Interviewer: The target is a bacterial Hpt domain-containing protein, and the site mixes exposed hydrophobic side chains with charged and polar ones. How does a small helical binder cover the greasy parts while giving the polar groups suitable partners? Here are the sequences.

Target: MPRVTIDPDLADLVPGYLGNRRADVDRIGAALAVSDFATVRRLGHSMKGTGGGYGFDEITRLGGGIEDAALVTDADTVRALNSELAHYLAVVEVDYGAASVFPDRPS

Starting binder, 89 residues: MKIEERLKLIKIKVEKFFKRFEDAPEILEKLEDKLEEIIEELAKLEEKYKNGEDIEEELQDLEDFYMEMMVEAKDEYKKKRKEEEEEEQ

Predicted starting complex, target first:
């Protein structure tokens, strides 16, 4: 089971981030159904750019693969990678690591 | 969460970002262009929303961009704290 350890300072952002990636799965599927590879490429590119720094390296890999497949209009590869992304998002477990290191100004 | 609430949440997060790093102006300086982009895009999206436009995708992009900036801020702050601790030893 894939497990990702995320900096606890990012904890309040992670549910929204993963929700946006689930929406991307749906958008990629819809765009592929009408052969809109420009939209598929754009969504893959955006996903590739947002995943790596926080520990979701698998999302970065899948986004890059989707982008690359869309550039050559390889619908079968896009579909396979999008299905893999959907599965990853369904099973990934997130835990939060060490205590916060961000500056804090107690009141 | 409704679009209005997500827009409002980004405004709050930007305000908290400035407050959190008010004693670390070098981090604010480094991220100034990103912060300015977030503020400008937020104002643009608020206007589009008032005009009845669908902004869901653009709002997701803005939320993702904010998270990317937070990761960068975290990394810069960790670097600064580590350097200060080494100097104090």
């Amino acid at each position: 089971m894939p497990r990702v350890t995320i900096d606890p300072d990012l904890a309040d952002l992670v549910p929204g981030y993963l929700g946006n990636r689930r929406a991307d799965v749906d958008r990629i599927g819809a765009a592929l159904a009408v052969s809109d590879f420009a939209t598929v490429r754009r969504l893959g590119h955006s996903m590739k750019g947002t995943g790596g720094g926080y520990g979701f390296d698998e999302i970065t890999r899948l986004g890059g693969g989707i982008e690359d497949a869309a550039l050559v209009t390889d619908a079968d590869t896009v579909r396979a990678l999008n299905s893999e992304l959907a599965h990853y998002l369904a099973v990934v477990e997130v835990d939060y690591g060490a205590a916060s290191v961000f500056p804090d100004r107690p009141s | 969460m409704k679009i209005e609430e997500r827009l409002k949440l980004i405004k709050i997060k930007v305000e908290k970002f400035f407050k959190r790093f008010e004693d670390a102006p070098e981090i604010l300086e480094k991220l100034e262009d990103k912060l300015e982009e977030i503020i400008e895009e937020l104002a643009k999206l608020e206007e589009k929303y008032k005009n009845g436009e669908d902004i869901e995708e653009e709002l997701q992009d803005l939320e993702d961009f904010y998270m990317e900036m937070m990761v960068e801020a975290k990394d810069e702050y960790k670097k600064k704290r580590k350097e200060e601790e080494e100097e104090e030893q």

Designer: It lays its third helix along the site, with some contacts from its first. Binder E57, Q60, E63 and D64 face a polar stretch made of target N20, R21, R27 and R42. Further along, binder M67, M70 and V71 meet a hydrophobic patch around target L13, Y17 and Y54, and the helix continues past target F102. All structures and outcomes here come from computation, not from experiment. Each round is compared with the baseline, the best design so far.

Interviewer: What does R6Q do in the first round?

Designer: It is predicted to be neutral. Binder R6, in the first helix, only grazes target N20, and glutamine makes no lasting contact, so there seems little to lose. The starting design remains the baseline.

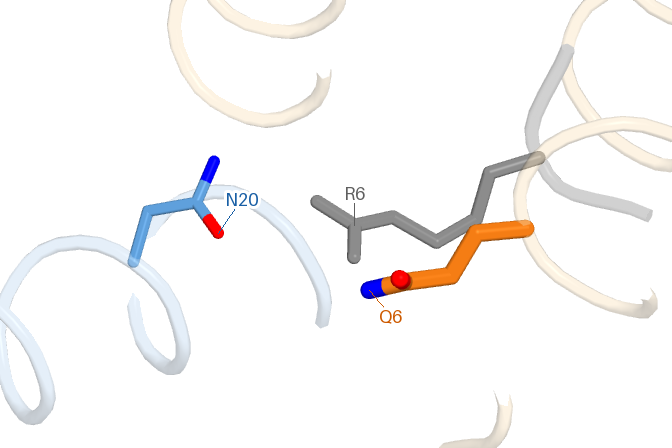
R6Q near target N20, with the old side chain in gray, the new one in orange and target residues in blue. Throughout, dashed lines are the polar contacts of just the one model drawn; the text follows the consensus of the predictions, so the two can differ.

Interviewer: And L28G/E57I?

Designer: The pair is expected to make no real difference and is dropped. Position 28, in the binder's second helix, stays clear of the target. At 57, isoleucine still rests against target R27 but cannot keep the glutamate's salt bridge to R42. The backbone of binder D64 gains a hydrogen bond to target Y54, so losses and gains may cancel.

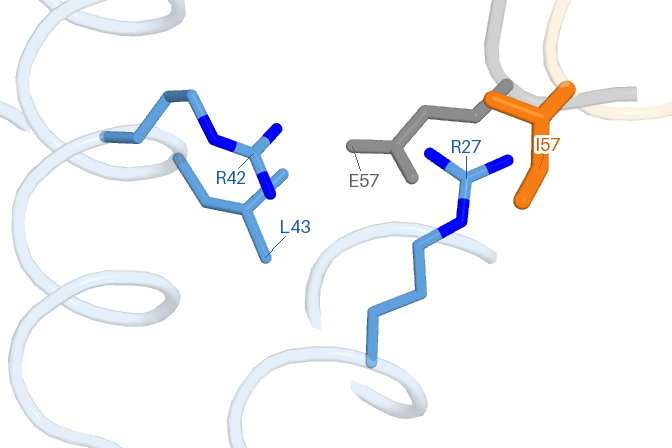
E57I with target R27, R42 and L43.

Interviewer: What about K13L, in the first helix?

Designer: The prediction is neutral, so the lysine stays. Both side chains lie against the target's L13, plausibly because lysine's long carbon chain already offers what leucine would. A new salt bridge from binder K16 to target D12 brings no overall gain.

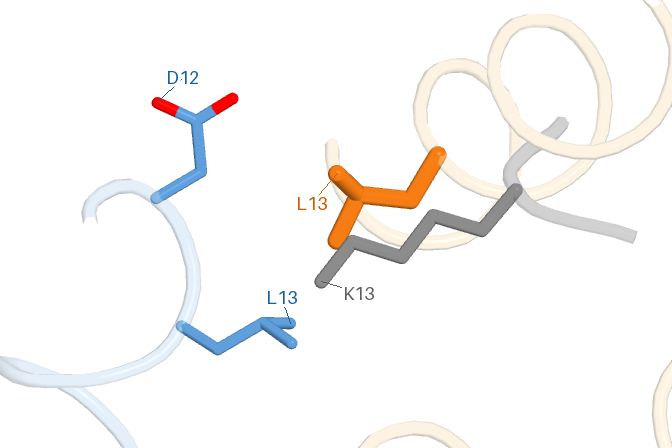
K13L beside target D12 and L13.

Interviewer: E56D shortens an acid in the third helix by one carbon. What happens?

Designer: That is expected to help, and it becomes the baseline. The glutamate has no stable partner, whereas the aspartate forms a salt bridge with target R27. Binder Q60 also gains a hydrogen bond to target D24. The shorter, less flexible acid may sit better here, though that is an inference.

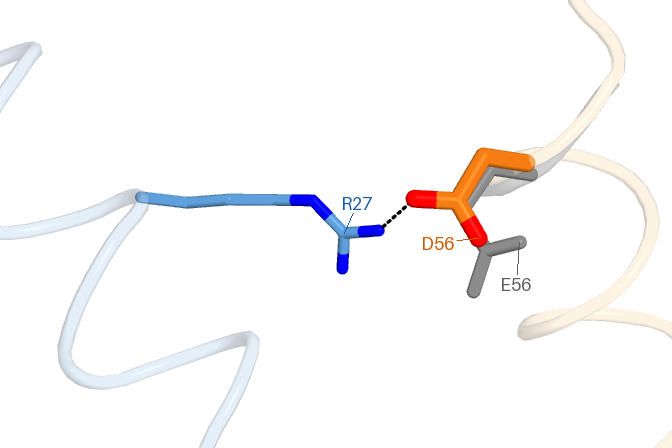
E56D and target R27.

Interviewer: How does K16Q fare?

Designer: It is predicted to be neutral and is not kept. Neither residue at this first-helix position holds a contact with the target. Binder K13 picks up a salt bridge to target D12, and again a bridge to that acid comes without a net benefit.

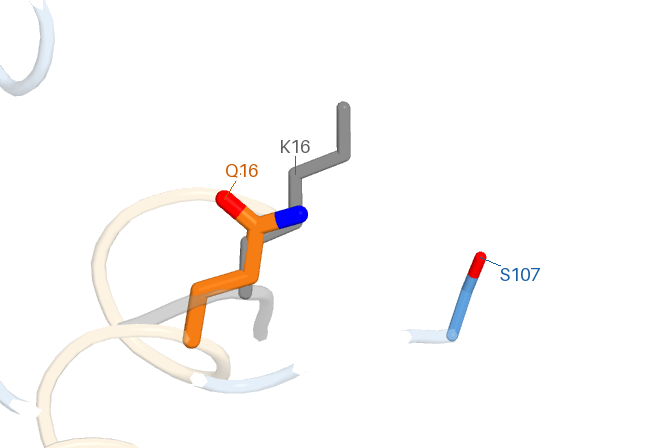
K16Q with target S107.

Interviewer: Next, Q60Y/Y77F, both in the third helix?

Designer: Together they are expected to hurt, so the baseline stands. Tyrosine at 60 lies against target N20, A23 and R27 but lacks the glutamine's hydrogen bonds to D24 and R27. Phenylalanine at 77 keeps the tyrosine's contacts with target V101, F102 and P103, and the backbone of binder M67 gains a hydrogen bond to target Y54. A bulky ring displacing polar bonds at 60 is the likelier cause, but neither edit is tried alone.

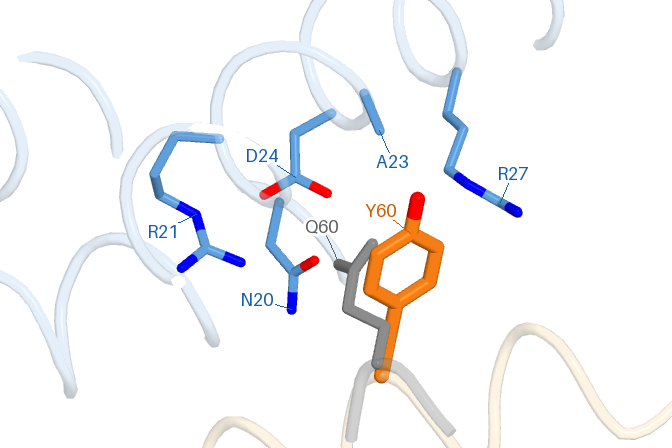
Q60Y among target N20, R21, A23, D24 and R27.

Interviewer: What comes of D56L?

Designer: It is predicted to be neutral, and D56 stays. Leucine gives up the salt bridge to target R27, and binder Q60 loses its hydrogen bond to target D24. Those are the very contacts that came with E56D, so they cannot by themselves explain the aspartate's advantage over glutamate.

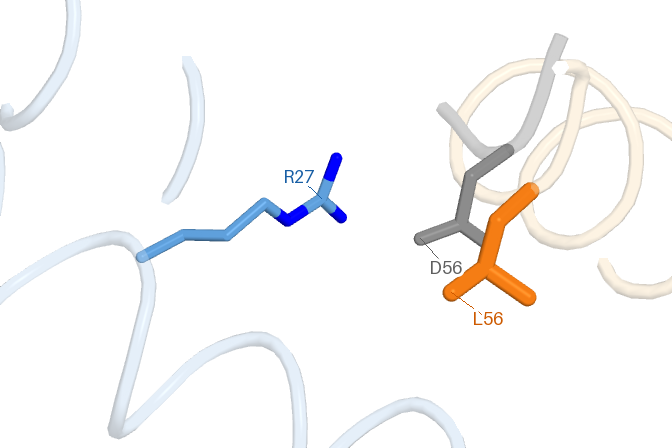
D56L next to target R27.

Interviewer: R20K/D64E preserves both charges. What is the result?

Designer: A strongly deleterious prediction, and the pair is rejected. The variant cannot be placed reliably on the target, so only the old contacts can guide us. Binder R20 leans on target F102, while binder D64 hydrogen-bonds to target N20 and forms a salt bridge with R21. Lysine lacks arginine's flat guanidinium group, and glutamate reaches further than aspartate. Either change could spoil the fit.

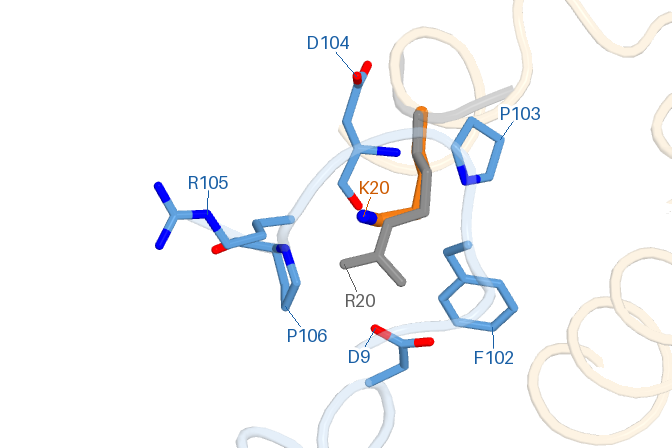
R20K, laid onto the earlier design's pose, with target D9, F102, P103, D104, R105 and P106.

Interviewer: And K16I/E63K?

Designer: This pair is expected to hurt badly and is discarded, with no dependable placement on the target. Binder K16 has no lasting contact in the baseline, but E63 hydrogen-bonds to target N20. Lysine at 63 may break that bond and bring positive charge toward an arginine-rich stretch. That makes it my main suspect, although tolerating glutamine at 16 does not clear isoleucine.

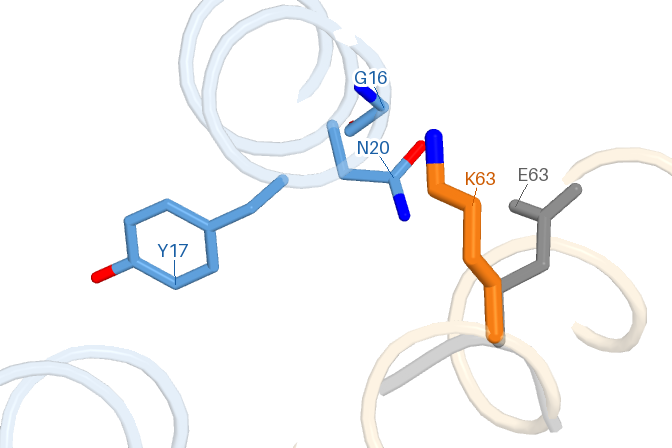
E63K, laid onto the earlier design's pose, with target G16, Y17 and N20.

Interviewer: What does M70P do within the third helix?

Designer: It comes out neutral in the prediction and is not adopted. Proline keeps the methionine's contact with target L13 but loses F102. Its neighbors adjust: binder M67 trades target L13 for G16 and gains a backbone hydrogen bond to Y54, binder V71 reaches target L10, and binder K74 leaves target V101. These shifts may compensate, but proline usually strains a helix, so I would not generalize.

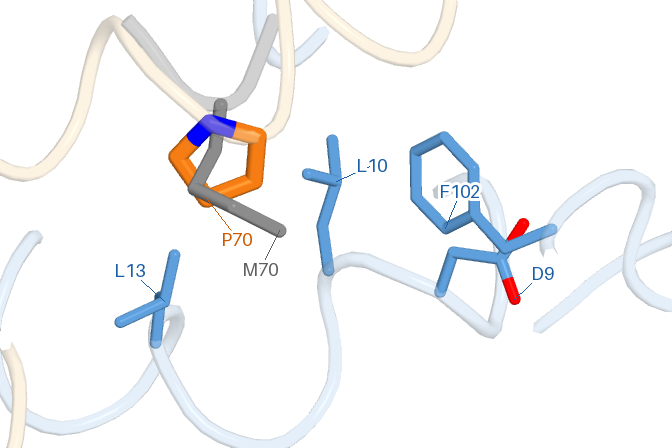
M70P with target D9, L10, L13 and F102.

Interviewer: What about F21M/D64K?

Designer: The predicted effect is severely deleterious, so neither edit survives. Again no trustworthy complex emerges. Binder F21 normally rests on target F102, and methionine removes that ring-to-ring contact. Lysine at 64 puts a positive charge where the aspartate paired with target R21. Both pairs that alter D64 fare very poorly, which suggests it matters, but each also alters a residue touching target F102.

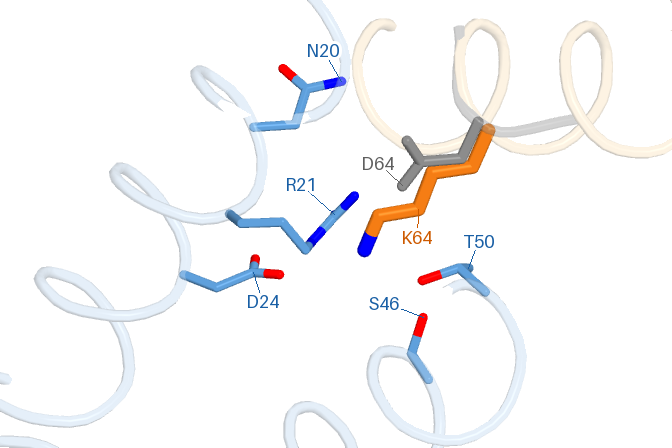
D64K, laid onto the earlier design's pose, among target N20, R21, D24, S46 and T50.

Interviewer: How about K74V, further along the third helix?

Designer: It is predicted to be beneficial and joins E56D in the baseline. The lysine touches target D7, V101 and F102, with a salt bridge to D7, and valine keeps only F102. Meanwhile binder V71 reaches target L10, and binder R20 gains a salt bridge and a backbone hydrogen bond with target D9, though binder M70 loses target F102. A compact hydrophobic residue may suit this greasy spot and let its neighbors settle, outweighing the lost charge pair.

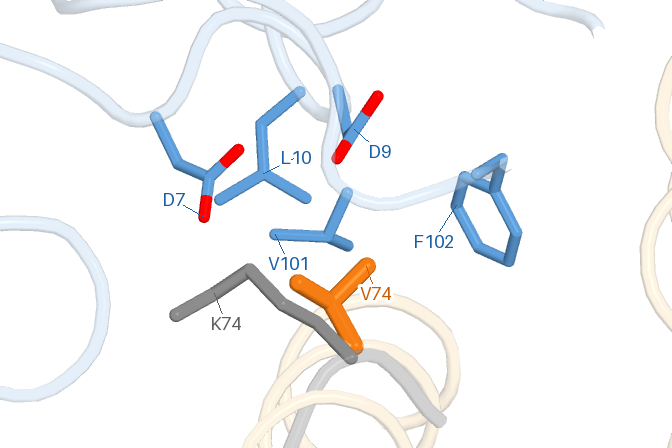
K74V with target D7, D9, L10, V101 and F102.

Interviewer: And Y77N/R81L?

Designer: These are expected neither to help nor to hurt, and they are left out. Binder Y77 loses its contacts with target V101 and F102, and R81 loses its hydrogen bond to the V101 backbone. Neither replacement holds on to the target, so this end of the third helix appears to contribute little.

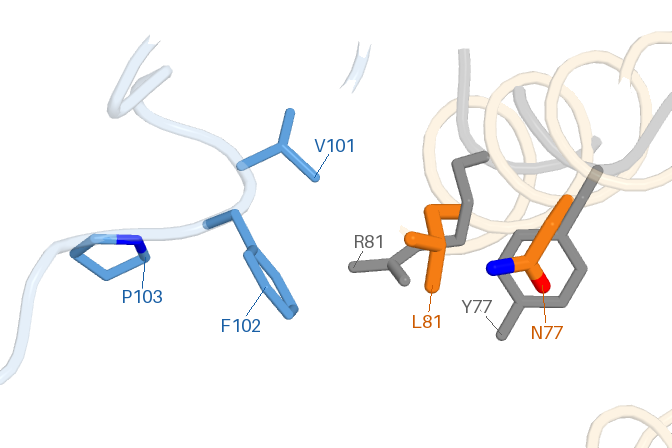
Y77N/R81L near target V101, F102 and P103.

Interviewer: What happens with E57I/D61E?

Designer: The combination is expected to help and enters the baseline. Binder E57 gives up salt bridges to target R27 and R42, and isoleucine nestles against R42 and L43. At 61, the aspartate has no steady partner, but the longer glutamate bridges to target R42. Elsewhere, binder K13 and Y66 leave target L13, and binder R20 loses its salt bridge to target D9.

Plausibly, position 61 takes over the charge pairing while 57 covers hydrophobic surface. That would fit the neutral result of E57I with L28G, but neither edit is isolated.

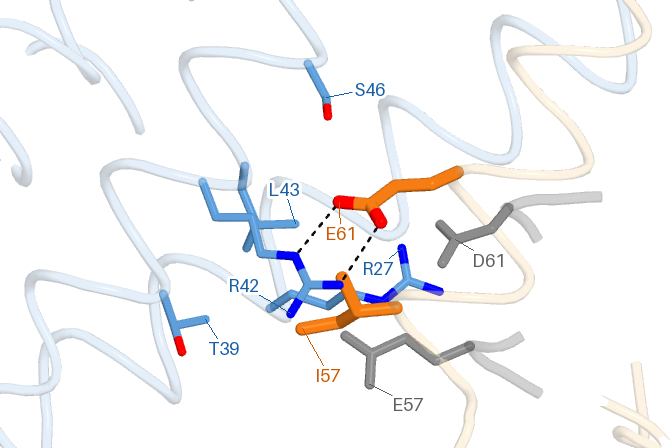
E57I/D61E with target R27, T39, R42, L43 and S46.

Interviewer: What is the outcome of I39E/Q60S?

Designer: It is predicted to be beneficial, and both edits are carried forward. Position 39, in the binder's second helix, has no stable target contact before or after. Serine at 60 keeps a hydrogen bond to target R27 but drops the glutamine's bond to D24 and its packing against N20 and R27. The contacts do not explain the gain. A small polar residue may fit better at 60, consistent with the tyrosine result, or E39 may act indirectly.

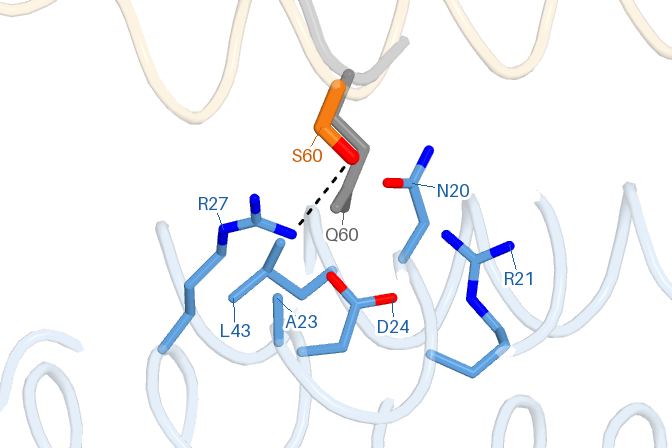
Q60S among target N20, R21, A23, D24, R27 and L43.

Interviewer: What does R81L do on its own?

Designer: The expected effect is neutral, so the arginine stays. In this baseline it only brushes target V101. Leucine makes fuller contact with that valine, but a hydrophobic touch at the rim seems to add little.

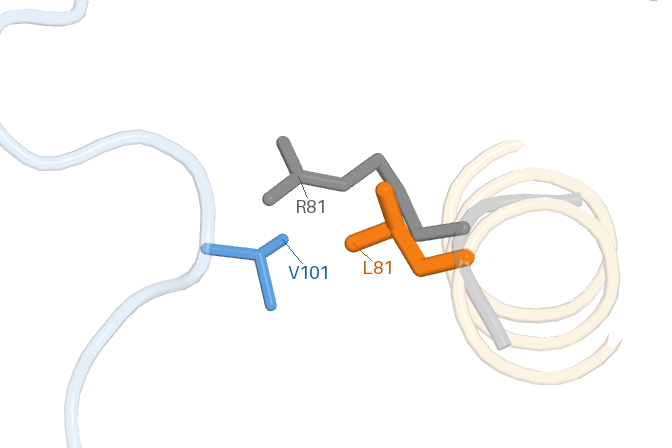
R81L beside target V101.

Interviewer: And E83K?

Designer: This too is predicted to be neutral, and it is not kept. The position lies near the binder's C-terminus, and neither side chain engages the target, which probably explains why the charge reversal is tolerated.

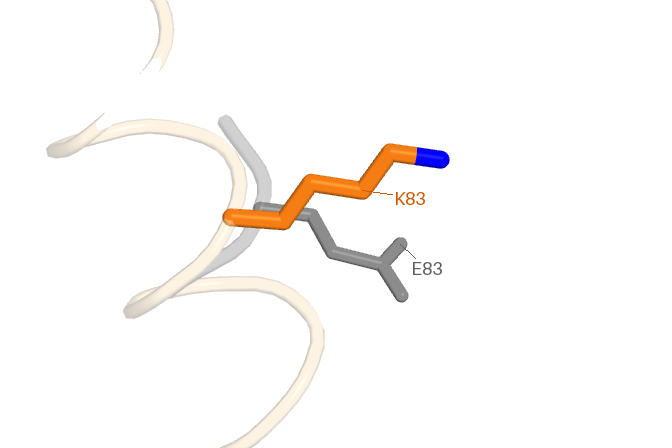
E83K, with no target residue close enough to be drawn.

Interviewer: Which design comes out best overall?

Designer: The one carrying I39E/E56D/E57I/Q60S/D61E/K74V. It is predicted to be far better than the start, with a confidently modelled interface.

Final binder: MKIEERLKLIKIKVEKFFKRFEDAPEILEKLEDKLEEIEEELAKLEEKYKNGEDIDIELSELEDFYMEMMVEAVDEYKKKRKEEEEEEQ

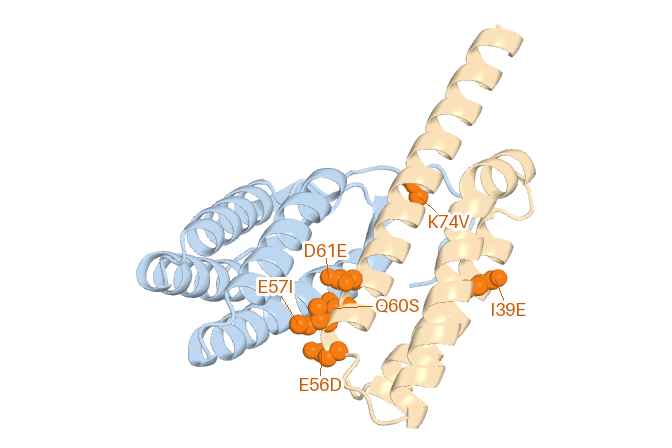
The whole final complex, with the target in pale blue, the binder in pale orange and the side chains that differ from the start as orange spheres.

Interviewer: So what does this target want from a binder?

Designer: The predictions favor a helix that is largely acidic along one stretch and hydrophobic along the next. In the first, binder D56 pairs with target R27, although leucine does about as well there. Binder E61 pairs with target R42, I57 covers target R42 and L43, and a small polar S60 bonds to target R27. Binder E63 and D64 both bond to target N20, and D64 also pairs with target R21.

In the second stretch, binder M67, M70, V71 and a compact V74 cover target L10, L13, G16, Y17, Y54 and F102, with binder K78 meeting target D7 and D9 beyond them. From the first helix, the predictions favor keeping R20 and F21 against target F102.

They argue against lysine at 63 or 64, a longer acid at 64, a bulky ring at 60 and replacing binder R20 or F21, though all these warnings come from paired edits. The edits tried at binder positions 6, 13, 81 and 83 change little, and an added salt bridge is no guarantee of a better prediction.